Designing a nanobody against a Flavobacteriaceae arsenate reductase

A tyrosine on a helix was the most distinctive residue of this site on arsenate reductase (glutaredoxin) from a Flavobacteriaceae bacterium, offering a ring to pack against and a hydroxyl for hydrogen bonding. All structures and outcomes here were computed rather than measured, so real binding may differ.

Target sequence: MLIYHNPRCRKSREALDYLNQLNIDLSIILYLSNPLNKKNIIDLLSKLKIKAIDLVRKNELLWKSDYSKKILNEDEVISIIIDNPKLIERPVIEYKETAVIARPIEKLYDFLKNIKP

Starting nanobody: QVQLQESGGGLVQPGGSLRLSCAASGSISGIQIMGWYRQAPGKQRELVAAIDIFGVTFYADSVKGRFTISRDNAKNTVYLQMNSLKPEDTAVYYCTAYDLLRSRKYWGQGTQVTVSS

Here is the predicted structure of the unmutated complex.
């Protein structure tokens, strides 16, 4: 199981702690230190079953100031995310061909029930 | 503060069964995960089984198929059914509870399980 983790984010830390207390075999991806490439983002969006705009933290000042009023296609949003990894909503939990954005934390609980790791 | 009260330990012959119970009391509203650790003489403490409030479980490989963790959320009580006990299961068994809200793990005082002829 993979967690796309931001150590400075409380919700990301809560998800990590929860998975650790259940002793789930977990690989941590520090996506702010080791940025995701285009293939990684496309694969993740497919597993999440969302469009790139739904992966964006729309309350970020960068997004509001530079992008929120523009008409952007899927490739443009993906390029913005690659260039600005802070815009990625977190945490993201990935298992095999599925993933979830664990906000609120109850989405992690439902995800775990469905995959039975 | 959370208090954990363990019961059900004792002496049993190889192949026998025991049922451990642990009741949580006090400030328990944040308790999401309960479980059992064990520590044999001269060994490190190891996680045996864990369960969350939604029924997601973990088992150590050494106990899979022999031990069953269950939970009564209304009583804030966790149970460990230990079947087909072996001498290597001899240890002090500690109940644990993880408070997600406070990010704190609580420990019971431990109960001795001895498997001997």
């Amino acid at each position: 199981m993979l967690i796309y983790h931001n150590p400075r984010c409380r919700k990301s830390r809560e998800a990590l702690d929860y998975l650790n207390q259940l002793n789930i075999d977990l690989s941590i991806i520090l996506y702010l230190s080791n940025p995701l490439n285009k293939k990684n983002i496309i694969d993740l969006l497919s597993k999440l079953k969302i469009k790139a705009i739904d992966l964006v933290r729309k309350n970020e000042l960068l997004w509001k100031s530079d992008y929120s009023k523009k008409i952007l296609n899927e490739d443009e949003v993906i390029s913005i995310i690659i260039d600005n990894p802070k815009l990625i909503e977190r945490p993201v939990i990935e298992y095999k061909e599925t993933a979830v954005i664990a906000r609120p934390i109850e989405k992690l609980y439902d995800f775990l029930k469905n995959i039975k790791p | 503060q959370v208090q954990l009260q363990e019961s059900g330990g004792g002496l049993v012959q190889p192949g026998g069964s025991l049922r451990l119970s642990c009741a949580a009391s006090g400030s328990i509203s944040g308790i999401q995960i309960m479980g059992w650790y064990r520590q044999a003489p001269g060994k490190q403490r190891e996680l045996v089984a864990a369960i969350d409030i939604f029924g997601v479980t973990f088992y150590a490989d050494s106990v899979k198929g022999r031990f069953t963790i269950s939970r009564d959320n209304a009583k804030n009580t966790v149970y460990l059914q230990m079947n087909s006990l072996k001498p290597e299961d001899t240890a002090v068994y500690y109940c644990t509870a993880y408070d997600l809200l406070r990010s704190r793990k609580y420990w019971g005082q431990g109960t001795q399980v001895t498997v001997s002829s």

Numbering runs sequentially along each chain, without an antibody scheme. At the start, that tyrosine, target Tyr18, lay against binder Ile33 in CDR1 and Leu100 in CDR3 and was hydrogen bonded to Asp52 in CDR2. Binder Phe54 and Val56 covered a second helical stretch at target Tyr109, Leu112 and Lys113. Each variant carried mutations in the incumbent, the best nanobody up to that point.

1. F54L had a negative predicted effect. In CDR2, Phe54 had rested on target Tyr109 and Lys113, whereas the leucine variant could not be placed with confidence. A flat ring probably suited that surface better than a smaller, branched side chain.

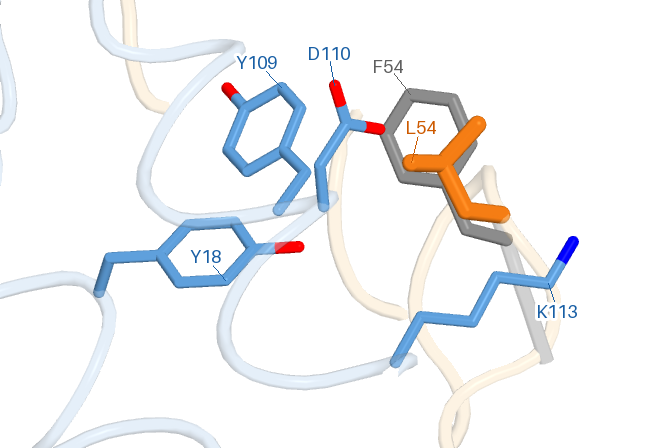
F54L near target Tyr109 and Lys113, with the old side chain gray, the new one orange and target residues blue. Only one of the repeated predictions is pictured each time, with dashes for its possible hydrogen bonds; the text follows the consensus of the predictions, so the two can differ.

2. For Q32H, the predicted effect was neutral. Gln32 in CDR1 had only grazed target Tyr18 and Tyr109. Histidine settled against Tyr109 without a clear benefit, and the starting design remained the incumbent.

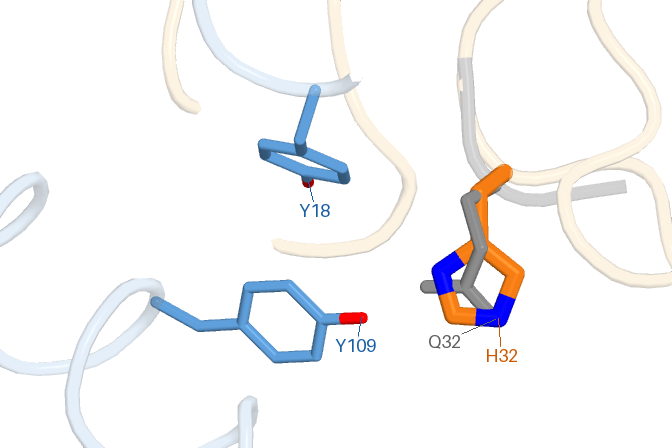
Q32H beside target Tyr18 and Tyr109.

3. The predicted effect of L100D was negative. Leu100 had leaned on target Tyr18, and no reliable complex emerged with aspartate. Stripping water from a carboxylate beside that ring was probably costly.

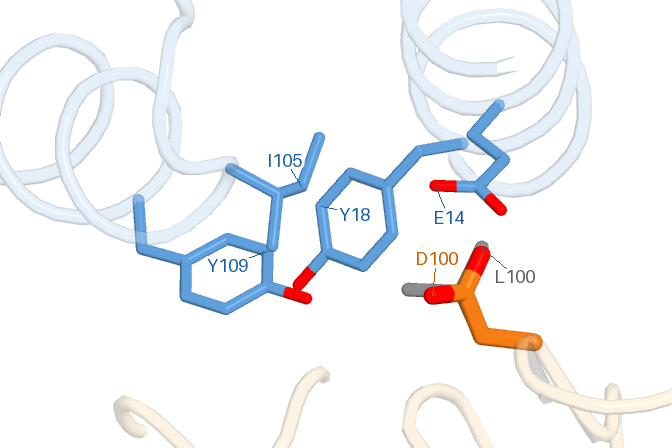
L100D laid onto the earlier pose, near target Glu14, Tyr18, Ile105 and Tyr109.

4. F58K/S103R had a positive predicted effect and became the incumbent. Lys58 in CDR2 kept the phenylalanine's contact with target Asn23 and added a salt bridge to Asp25. In CDR3, where serine had made no lasting contact, Arg103 paired with target Asp17. Binder Tyr37 gained a hydrogen bond to target Asn23, and binder Tyr98 gained packing and a hydrogen bond with target Asp17. Complementing the acidic residues plausibly helped, although this variant could not apportion the credit.

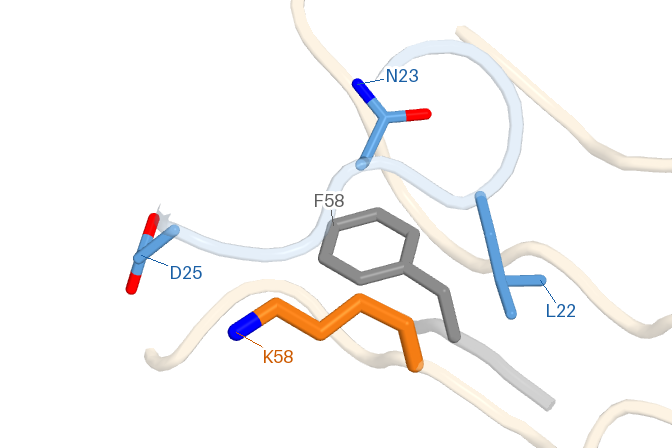
F58K beside target Leu22, Asn23 and Asp25.

5. F54L, repeated in the new incumbent, had a strongly negative predicted effect. Removing the ring that lay on target Tyr109 and Lys113 again left the binding mode uncertain. The added salt bridges apparently could not compensate.

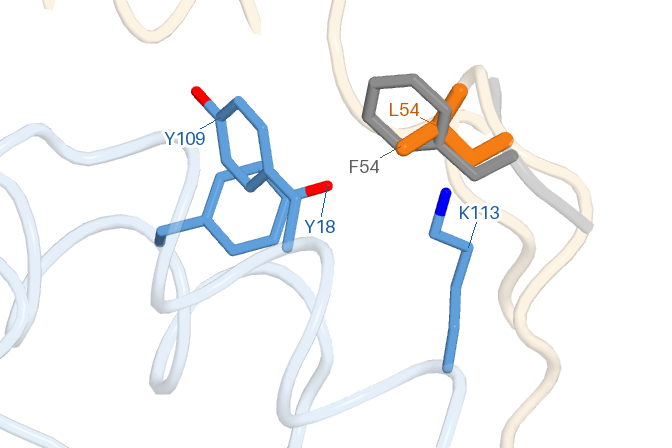
F54L laid onto the earlier pose, with target Tyr18, Tyr109 and Lys113.

6. Q32H was also repeated, and its predicted effect was strongly positive. Where glutamine had merely brushed target Tyr18 and Tyr109, histidine packed against both and hydrogen bonded to Tyr18. Because the same mutation had been neutral before, F58K/S103R may have seated the nanobody so that the imidazole could engage both rings. His32 was carried forward.

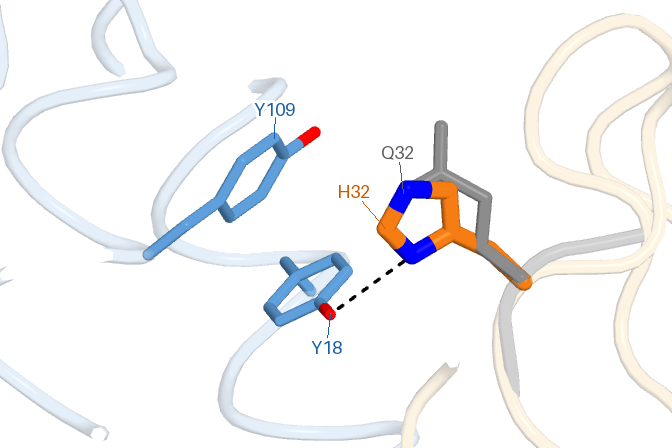
Q32H with target Tyr18 and Tyr109.

7. The reversion R103S gave a negative predicted effect. Arginine had provided packing and a salt bridge at target Asp17, which serine scarcely reached. This isolated a contribution from Arg103, which was retained.

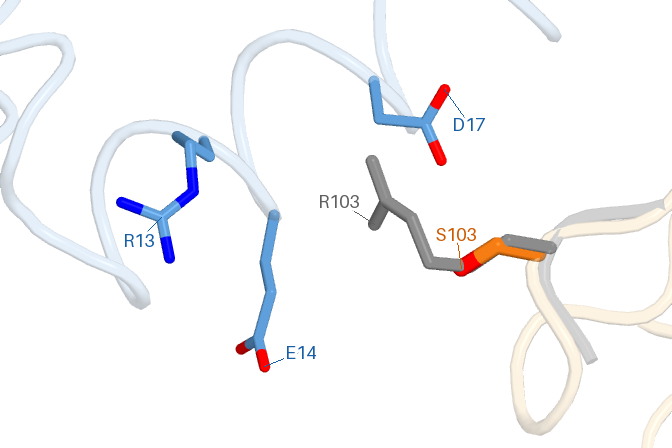
R103S near target Arg13, Glu14 and Asp17.

8. With H32I/T57L, the predicted effect was strongly negative. His32 had engaged target Tyr18 and Tyr109, while Thr57 in CDR2 had only skimmed target Pro117. The variant had no dependable placement. Losing the imidazole was the likelier cause, but the mutations were not separated.

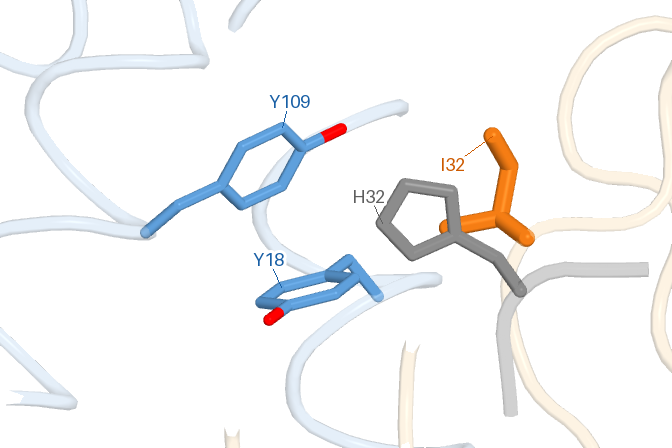
H32I beside target Tyr18 and Tyr109.

9. I33T produced a strongly negative predicted effect. Ile33 had nestled among target Tyr18, Gln21 and Leu22, and with threonine the docking became uncertain. Threonine keeps the branching but is smaller and polar, which suggested that this helix face needed nonpolar bulk.

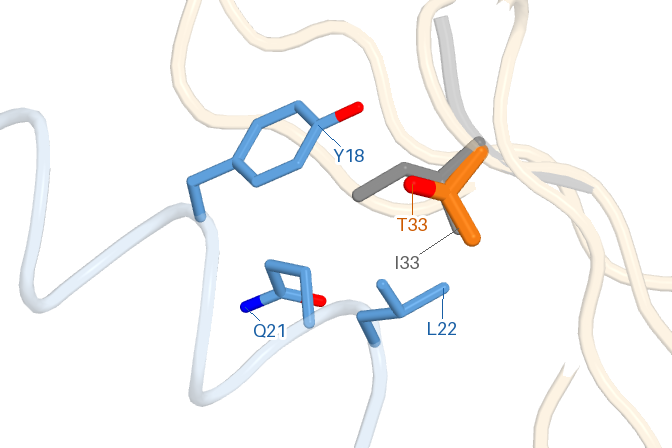
I33T laid onto the earlier pose, among target Tyr18, Gln21 and Leu22.

10. The predicted effect of H32D/F54W was strongly negative. Both original side chains had touched target Tyr109, and no convincing complex was found without them. A charge beside the target's tyrosines, an oversized indole or both could have been responsible.

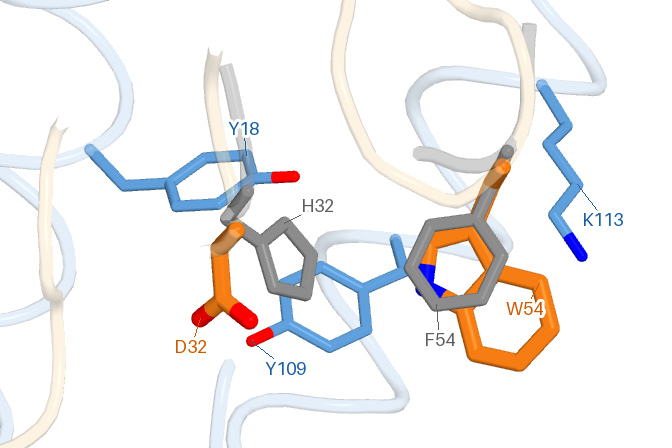
H32D/F54W near target Tyr18, Tyr109 and Lys113.

11. R103Y was neutral in its predicted effect, so the incumbent kept arginine. Tyrosine gave up the salt bridge but still lay against target Asp17. Sustained contact there may therefore have mattered more than the positive charge itself.

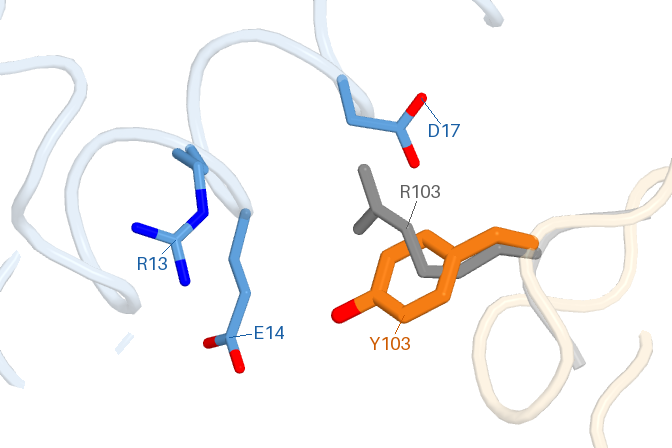
R103Y near target Arg13, Glu14 and Asp17.

12. I33R/L100P had a strongly negative predicted effect. Both mutations replaced nonpolar partners of target Tyr18, and the nanobody could no longer be positioned reliably. Arginine may have forced a charge into a close-packed patch, and proline may have distorted CDR3, but neither was tested alone.

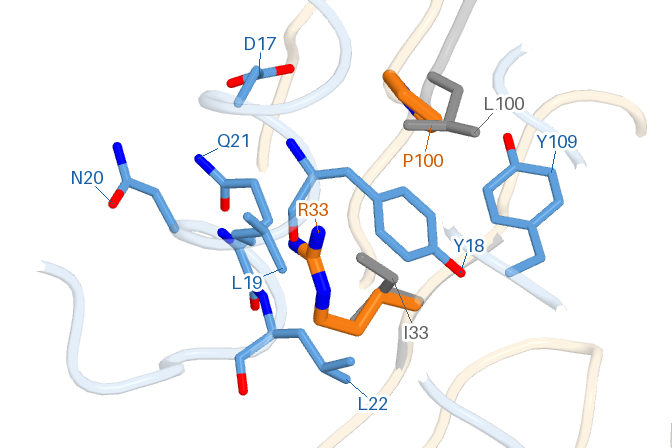
I33R/L100P laid onto the earlier pose, around target Tyr18, Gln21, Leu22 and Tyr109.

13. For Y98F, the predicted effect was negative. The CDR3 ring still contacted target Asp17 and Gln21, but the hydrogen bond to Asp17 went with the hydroxyl. Binder Arg103 also came near the like charge of target Arg13. The hydroxyl seemed to suit this polar edge, although the shift among neighbors may have contributed too.

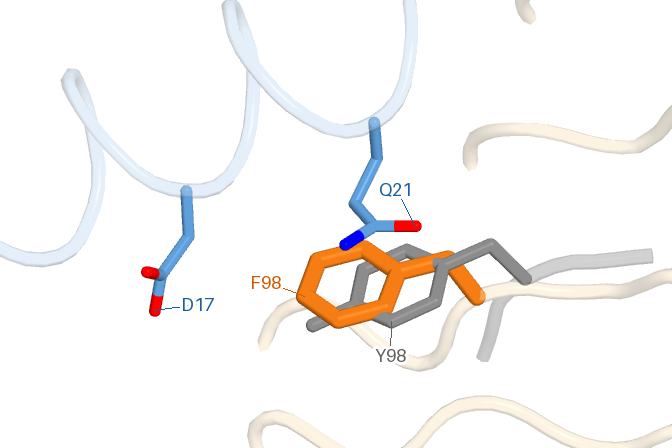
Y98F beside target Asp17 and Gln21.

14. V56L/R103H gave a strongly negative predicted effect. Val56 in CDR2 had fitted among target Leu22, Leu112, Lys113 and Pro117, of which leucine kept only Leu112 and Pro117. His103 lost the salt bridge to target Asp17 and just grazed Glu14. Binder Tyr37 and Lys58 both let go of target Asn23, with the lysine moving onto target Leu22. The interface appeared to have shifted, through either mutation or both.

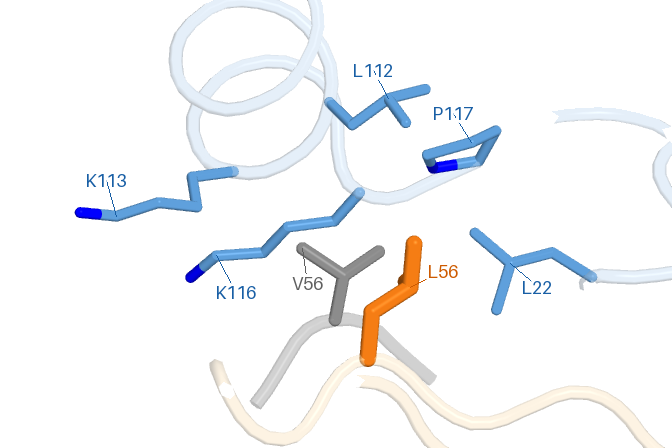
V56L among target Leu22, Leu112, Lys113 and Pro117.

15. D52E had a strongly negative predicted effect. Asp52 had both touched and hydrogen bonded to target Tyr18, whereas glutamate yielded no trustworthy arrangement. Since the charge was unchanged, the extra methylene probably spoiled a tight fit at the tyrosine.

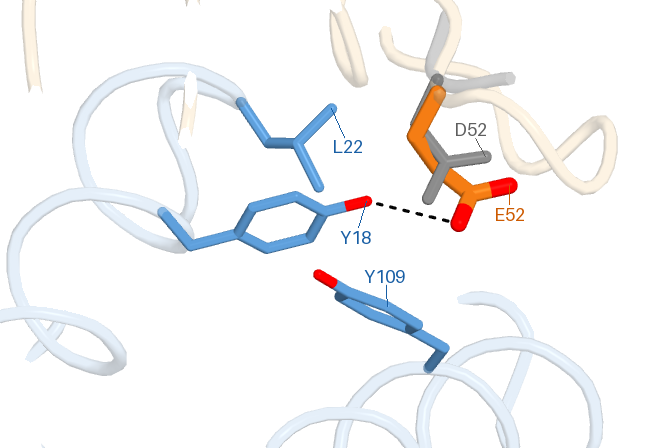
D52E near target Tyr18, Leu22 and Tyr109.

16. With R103N, the predicted effect was negative. Asparagine hardly reached target Asp17, and binder Tyr98 also lost its packing and hydrogen bond there. Like serine, it seemed too short to replace arginine.

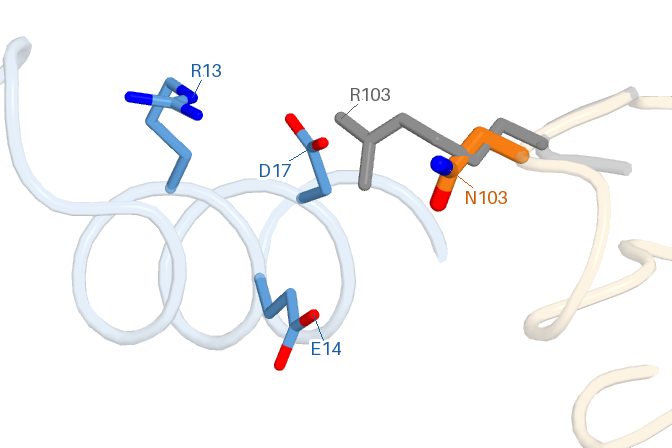
R103N near target Arg13, Glu14 and Asp17.

17. The predicted effect of I51L/Y98D was strongly negative. Ile51 in CDR2 had made only glancing contact with target Leu22, while Tyr98 had covered target Asp17 and Gln21. The variant's placement was unresolved. Putting a carboxylate near Asp17 was a plausible cause, but an effect of Leu51 on loop shape could not be excluded.

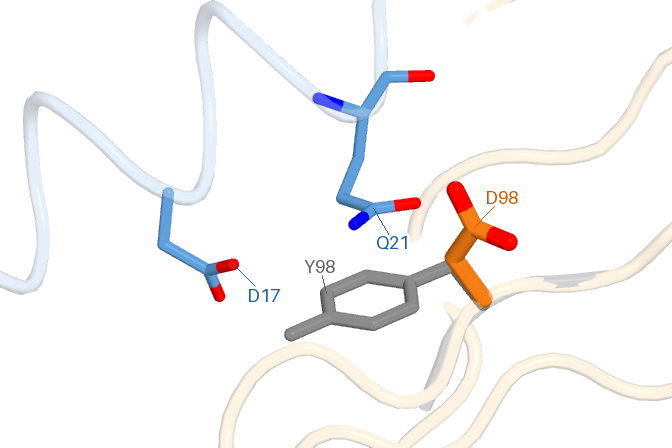
Y98D laid onto the earlier pose, beside target Asp17 and Gln21.

18. L100V had a positive predicted effect and became the incumbent. Valine packed against target Tyr18 as leucine had, preserving the nonpolar character that aspartate lacked. Yet binder Tyr98 lost its hydrogen bond and packing with target Asp17, and binder Arg103 approached target Arg13. The contacts did not explain the gain.

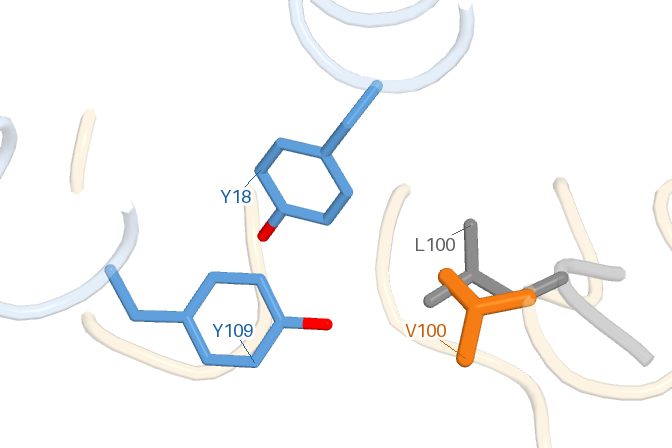
L100V beside target Tyr18 and Tyr109.

The best design overall was Q32H/F58K/L100V/S103R. Its predicted effect relative to the start was strongly positive, and its interface was modelled with confidence.

Final nanobody: QVQLQESGGGLVQPGGSLRLSCAASGSISGIHIMGWYRQAPGKQRELVAAIDIFGVTKYADSVKGRFTISRDNAKNTVYLQMNSLKPEDTAVYYCTAYDVLRRRKYWGQGTQVTVSS

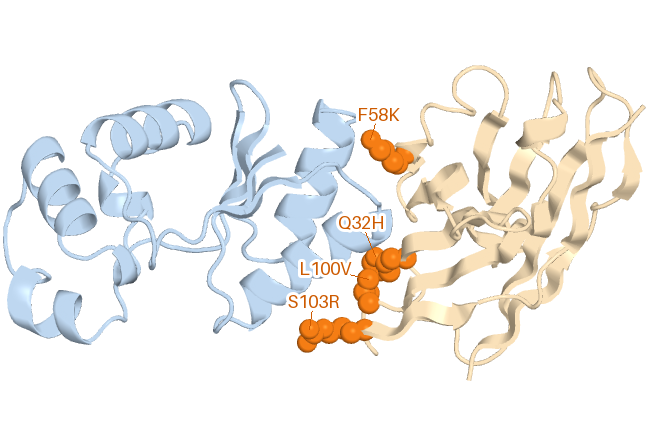
The final complex, with the target pale blue, the binder pale orange and side chains that differ from the start as orange spheres.

The predictions favored a binder that fitted closely around target Tyr18 and Tyr109. On the binder, that meant histidine at 32, nonpolar isoleucine at 33, a short carboxylate at 52, phenylalanine at 54 and a compact nonpolar side chain at 100. Binder Val56 filled the neighboring patch around target Leu112, although it was never varied alone.

At the polar edge, they favored tyrosine at binder position 98 and, at 103, a side chain able to stay against target Asp17, either arginine or tyrosine. Binder Tyr37, Leu47 and Lys58 met target Asn23, and binder Lys105 hydrogen bonded to target Gln21. Some polar links seemed dispensable, since the final model lacked the Lys58 salt bridge and the hydrogen bonds from His32 and Tyr98.

The predictions disfavored a small polar residue at binder position 33, a longer acid at 52, loss of the ring at 54, loss of the hydroxyl at 98, a negative charge at 100 and short side chains at 103.